# Nanobody mutants against a PqqD family peptide chaperone

The target is the HPr-rel-A system PqqD family peptide chaperone from Zoogloeaceae, possibly just one domain of it.

Target sequence: MNGPSAPQPHLLEAVWEDGAALYDRRSGDTHLLDTFTLAVLHAARAVGADPAAIHARLADSGNPQEYELSRIESALDQLMAAHLL

Starting nanobody, numbered sequentially along the chain: QVQLVETGGGLVQAGGSLRLSCVASGGTSRIVIMGWFRQAPGKERDFVAGIFLKIGETYYQDSVKGRFTISRDNAKNTVYLQMNSLKPEDTAVYYCKATLRGRGSLVKGEDVWGRGTLVTVSS

A model of the two together, with the target as the first chain:
């Protein structure tokens, strides 16, 4: 299901100018994300883990050529593998 | 390279206070987050509090909110955990953790742990 996802209260998020950290209270793991991957995570939470929908959302808010579909797909794969989506 | 030394543990009666310190040394510019975890006998190690060193943003486990305060002194490479209104269920070994900056689009942070300091809260 690629719709908007429910909040994940076990994840604590801290954002800085060149990235973010997500701490998972269940596993004790900390995940460090660059700004692009963080943008994909937030878009996926809003519109679902659908590359085309995420691309449309990110293109409207910034530089469209910066957000290639293949980069979004790669970031989604990484986020899903880390259980952050 | 990064090393963490905790101090400040001890025996205290319920309702009392303690302040833990964690001094970081070696390669400290790589540290993005410091925090405290605790492990009670027979239990898993559990998150207590964390702080993002650059911006000072803090996070707490619900059971300690309002009683515990994490703070930092960046000049001394030290974080503190002020523990007030202590309860017997706060009895645990308290560990300092530092998470180091990594490279990549999504990476697991490298964690460094201290040796721990024992806090015992008697009724």

Every structure and effect on binding here is a model's presumably reasonable guess, not a measurement.

## 1. I55T+L100E+V107L

Binder I55 (CDR2) and L100 (CDR3) graze target V15 and L32, respectively, while binder V107 (CDR3) rests against L32 and hydrogen-bonds with it backbone to backbone. What follows from making the first two polar and enlarging the third?

Prediction: Computed binding goes down. The mutant has no reliable placement, and the three effects cannot be separated.

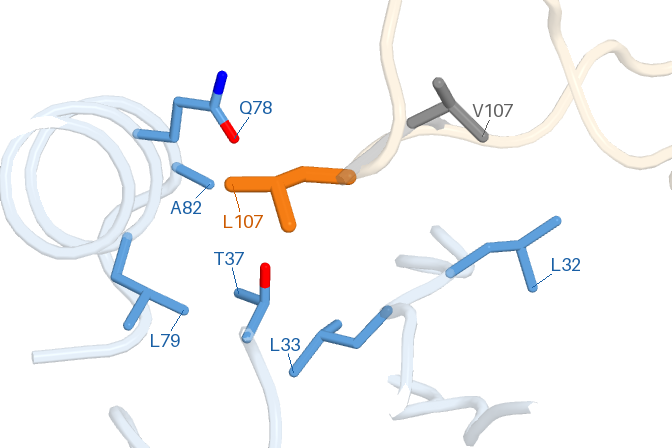
V107L near target L32, L33 and L79, with the old side chain gray, the new one orange and target residues blue. Throughout, dashed lines are the polar contacts of just the one model drawn; the description keeps to bonds found in a majority of the models.

## 2. S105W

In CDR3, binder S105 hydrogen-bonds to target D34 and T37 through its backbone, and also to target Q78. How does tryptophan fare here?

Prediction: It is predicted to weaken binding, leaving the pose uncertain. The large ring may crowd this polar spot.

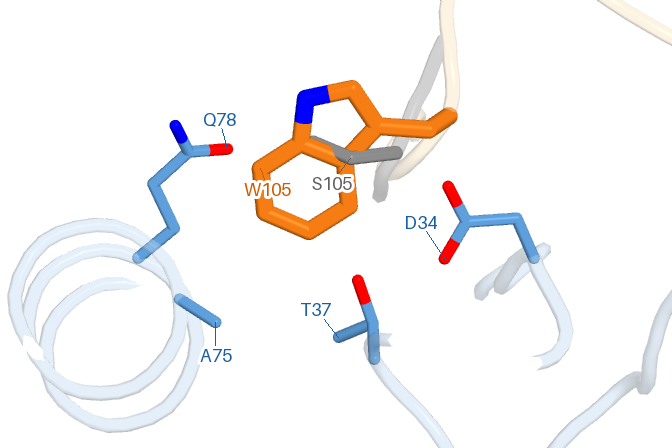
S105W near target D34, T37 and Q78.

## 3. F52Y+E57Y+K108R

In CDR2, binder F52 lies against target A14 and W16, and binder E57 brushes target E13 and A14. Binder K108 (CDR3) forms a salt bridge with target D29. What do two tyrosines and an arginine do?

Prediction: Computed binding falls, with no dependable pose. Arginine keeps the positive charge, but any of the three could be responsible.

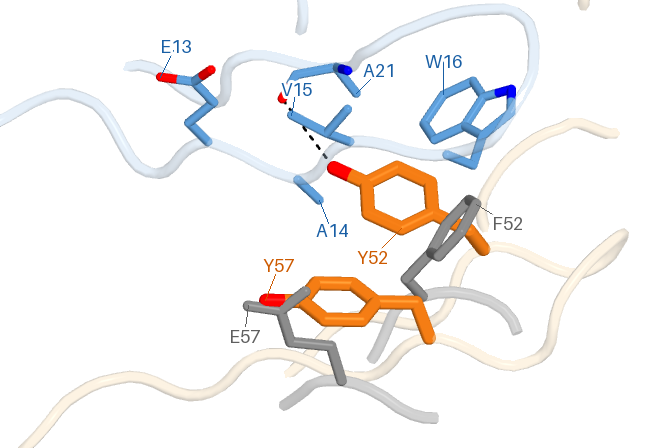
F52Y+E57Y near target E13, A14 and W16.

## 4. S105G

What if binder S105, bonded to target D34, T37 and Q78, loses its side chain?

Prediction: Glycine is expected to weaken binding, and the model cannot settle on a placement. Added flexibility may loosen the backbone that meets the target.

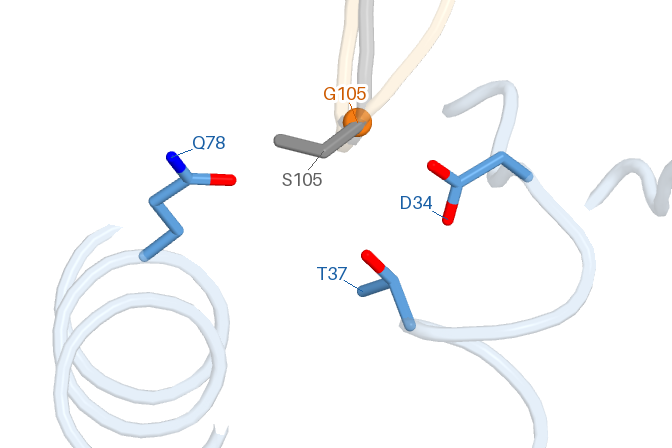
S105G near target D34, T37 and Q78.

## 5. L106T

Binder L106 (CDR3) nestles among target L33, Q78, L79 and L84. How does threonine compare?

Prediction: Computed binding drops, and no trustworthy pose emerges. Shorter and more polar, threonine probably fills this leucine-rich pocket poorly.

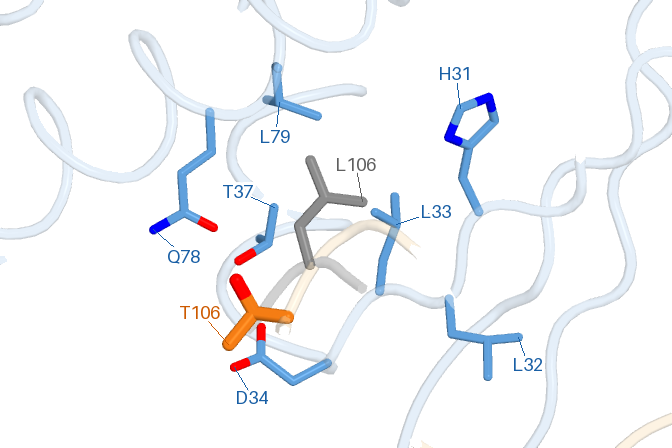
L106T near target L33, Q78 and L79.

## 6. Y59F

Binder Y59 (CDR2) leans on target L12 and hydrogen-bonds to the backbone of target E13. What happens without its hydroxyl?

Prediction: Computed binding goes up, making this the running best. F59 loses the hydrogen bond but touches both L12 and target Y23, which binder F37 leaves. Binder D62 gains a salt bridge with target R25. A fully nonpolar ring may sit better between L12 and Y23.

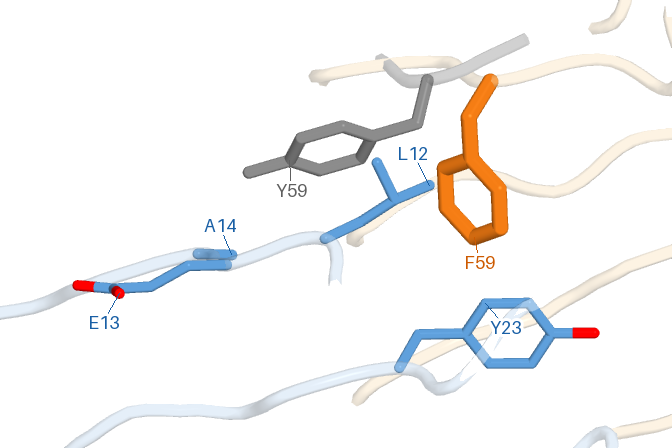
Y59F near target L12, E13 and Y23.

## 7. T99S+G102I+S105Q

In CDR3, binder T99 contacts target T30, binder G102 skims target L32, and binder S105 bonds to target D34, T37 and Q78. What comes of shrinking the first and enlarging the others?

Prediction: The mutant is predicted to weaken binding. Yet S99 adds a hydrogen bond to T30, I102 still skims L32, and Q105 keeps serine's bonds. Binder I33 and F37 also gain contact with target Y23 and G28, respectively. These contacts do not explain the decline.

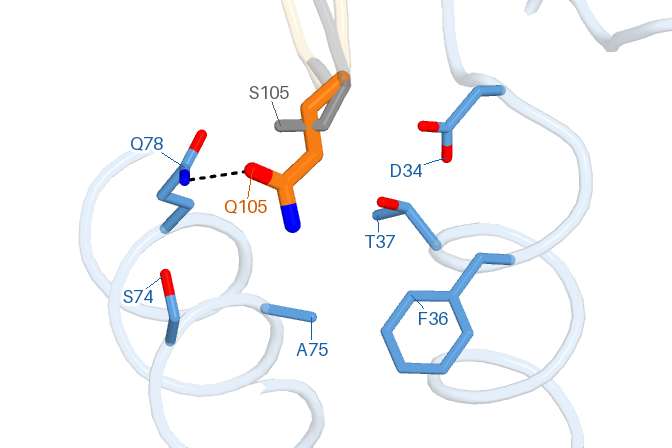
S105Q near target D34, T37 and Q78.

## 8. K97R+G102M+S105P

Binder K97 (CDR3) hydrogen-bonds to the backbone of target G28, binder G102 hardly reaches target L32, and binder S105 bonds to target D34, T37 and Q78. How do arginine, methionine and proline fare together?

Prediction: They are predicted to strengthen binding and join Y59F in the running best. R97 keeps the G28 bond, M102 settles against L32, and P105 retains the backbone bonds to D34 and T37. The Q78 bond and binder D62's salt bridge disappear. Methionine may add nonpolar contact while proline stiffens the loop, but no mutation is isolated.

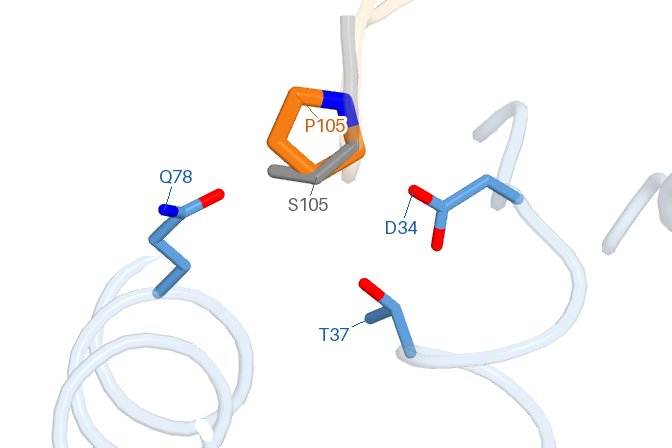
S105P near target D34, T37 and Q78.

## 9. R101L

Binder R101 (CDR3) forms a salt bridge with target D18. What does trading its charge for leucine do?

Prediction: Computed binding rises, and R101L enters the running best. L101 lies against target L32, while binder V107 loses its packing there. The backbone of binder Y60 gains a hydrogen bond to target R25. Covering greasy L32 may be worth more than a salt bridge that water competes for.

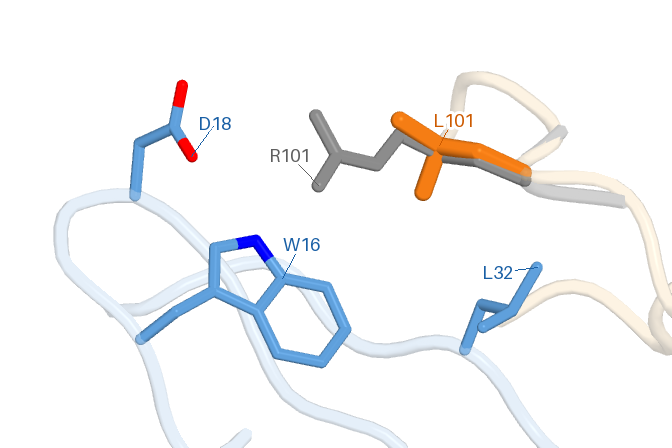
R101L near target W16, D18 and L32.

## 10. V32L+F52W+K54W

Binder V32 (CDR1) and K54 (CDR2) now touch target W16, and binder F52 meets target L12, A14 and Y23. What if all three grow?

Prediction: Computed binding goes down sharply. L32 and W54 of the binder still touch W16, and W52 exchanges L12 for target A21. Binder I33, I55 and L101 lose target Y23, A14 and L32, respectively, though binder V107 regains packing on the last. The combined bulk may displace well-fitted neighbors.

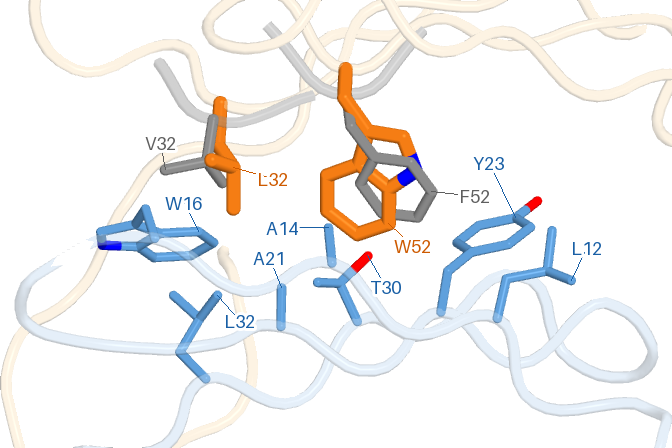
F52W+V32L near target A14, W16 and Y23.

## 11. I55L+V107I+K108G

Binder I55 rests on target A14, binder V107 pairs with target L32's backbone, and binder K108 bridges to target D29. What do two conservative swaps and a glycine do?

Prediction: They are predicted to weaken binding greatly, with no reliable pose. Glycine cannot form the salt bridge, a plausible but unisolated cause.

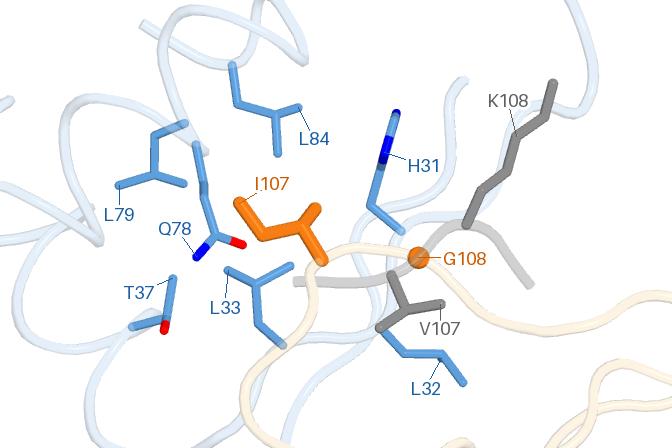
V107I+K108G near target H31, L32 and L33.

## 12. I55F+F59N+T99L

Binder I55 touches target A14, binder F59 touches target L12 and Y23, and binder T99 touches target T30. What results from enlarging the first and last while making the middle one polar?

Prediction: Computed binding plunges, and the placement becomes uncertain. Losing the aromatic ring may matter, as may crowding at the other positions.

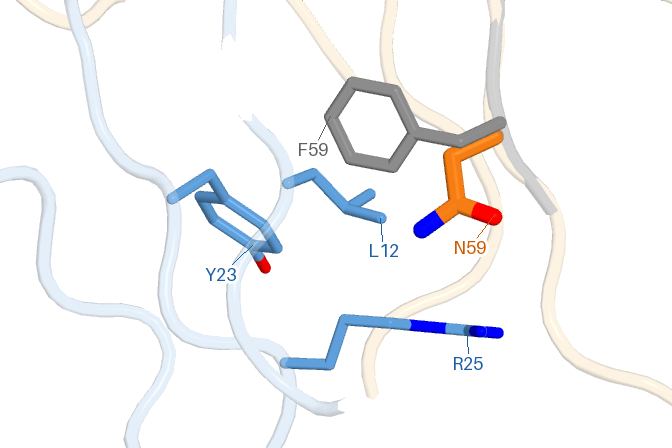
F59N, laid onto the running best's pose, near target L12, Y23 and R25.

## 13. V107W

Binder V107 hydrogen-bonds backbone to backbone with target L32. How does tryptophan alone fare?

Prediction: A large drop in binding is computed, without a dependable pose. The bulky ring may keep the two backbones from pairing.

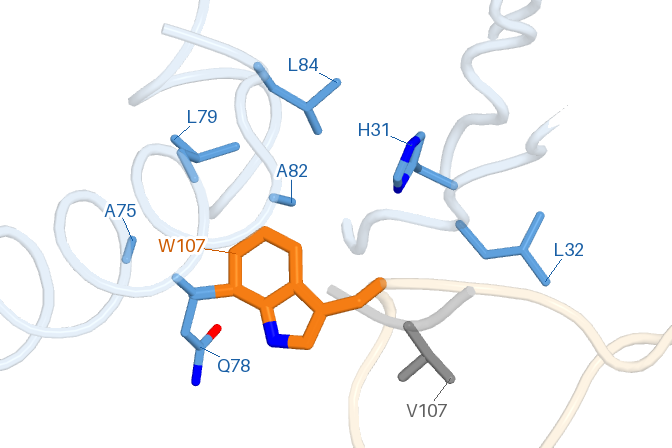
V107W near target H31, L32 and L79.

## 14. I33T

Binder I33 (CDR1) sits against target Y23 and T30. What does a smaller, polar branched residue do?

Prediction: It is expected to weaken binding severely. T33 loses Y23 and only grazes T30, while binder V32 and V107 replace binder L101 against target L32. Isoleucine's nonpolar reach probably helps seat the nanobody.

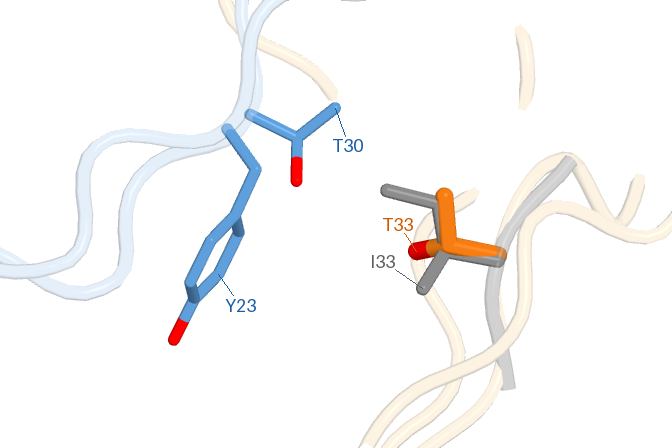
I33T near target Y23 and T30.

## 15. L100F

Binder L100 only brushes target L32. What changes with an aromatic ring?

Prediction: Computed binding goes down. F100 touches L32 just as lightly, so the contacts offer no explanation.

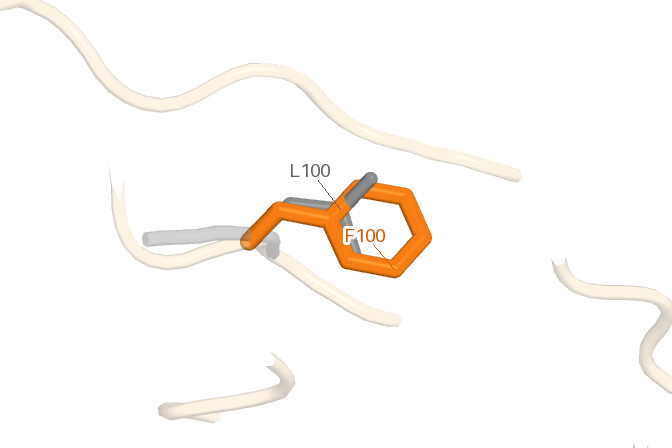
L100F, with no target residue close enough to be drawn.

## 16. M102L+L106W+K108L

Binder M102 covers target L32, binder L106 occupies the pocket of target L33, Q78, L79 and L84, and binder K108 pairs with target D29. How do three hydrophobic replacements fare?

Prediction: Computed binding falls steeply, and no convincing pose remains. Tryptophan may overfill the pocket and L108 cannot form a salt bridge, but their shares are unknown.

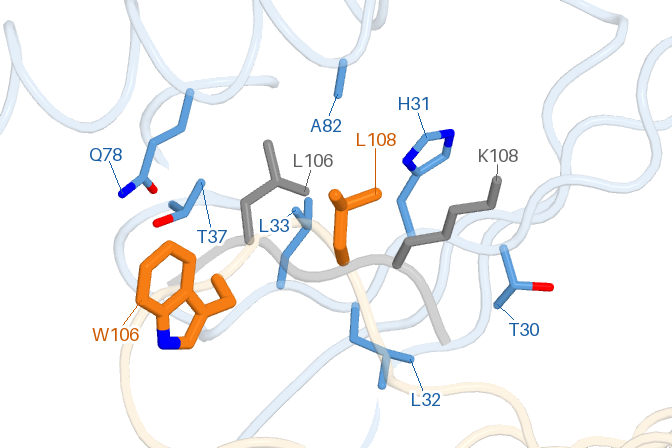
L106W+K108L near target T30, L33 and Q78.

## 17. T99A

Binder T99 lies against target T30. What happens when it is trimmed to alanine?

Prediction: The mutation is predicted to weaken binding by a wide margin. A99 still touches T30 and binder R97 gains a hydrogen bond to it, but binder L101 leaves target L32. Threonine's branched shape may support the loop.

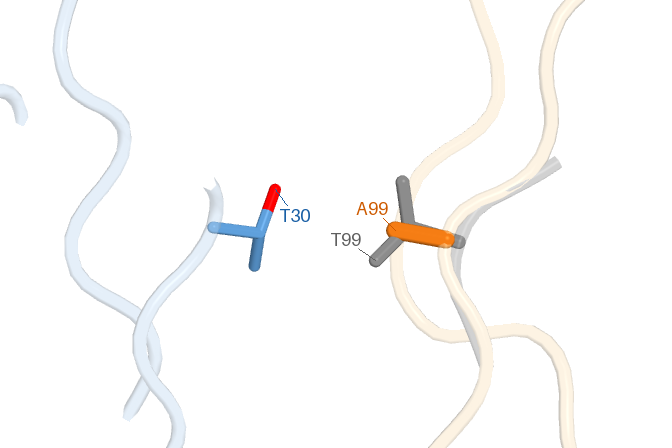
T99A near target T30.

## What does this target want from a binder?

The best design carries Y59F+K97R+R101L+G102M+S105P. It has a confidently modelled interface and is predicted to bind far better than the starting nanobody.

Final sequence: QVQLVETGGGLVQAGGSLRLSCVASGGTSRIVIMGWFRQAPGKERDFVAGIFLKIGETFYQDSVKGRFTISRDNAKNTVYLQMNSLKPEDTAVYYCRATLLMRGPLVKGEDVWGRGTLVTVSS

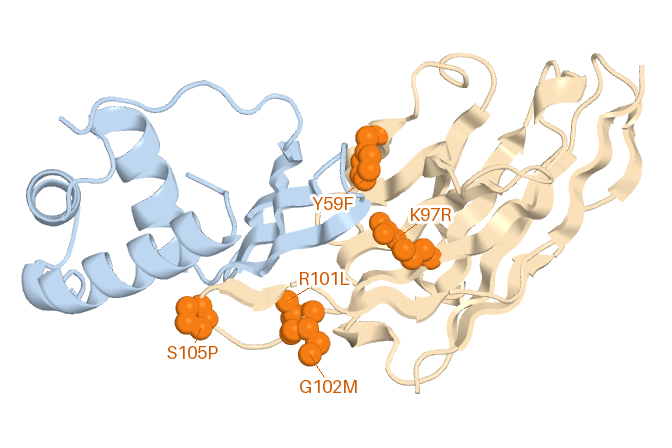
The whole final complex, with the target pale blue, the binder pale orange and side chains that differ from the start as orange spheres.

The predictions favor a CDR3 whose backbone hydrogen-bonds along the target: binder G109 to target T30, V107 to target L32, and P105 to target D34 and T37. They favor leucine at binder 106 for the pocket of target L33, L79 and L84, compact valine at 107, and threonine at 99 against target T30. Binder L101 and M102 supply nonpolar cover for target L32, while binder K108 pairs with target D29 and R97 bonds to target G28. Support for R97, M102 and P105 comes only as a group, and K108 is never changed alone.

Beside this loop, the predictions favor nonpolar side chains on target L12, A14 and Y23, supplied by binder I33, F52, I55 and F59. They disfavor threonine at binder 33 or 106, alanine at 99, glycine at 105, aromatic bulk at 100, 105 or 107, and enlarging 32, 52 and 54 together. Close nonpolar fit appears to count for more than keeping every hydrogen bond or salt bridge.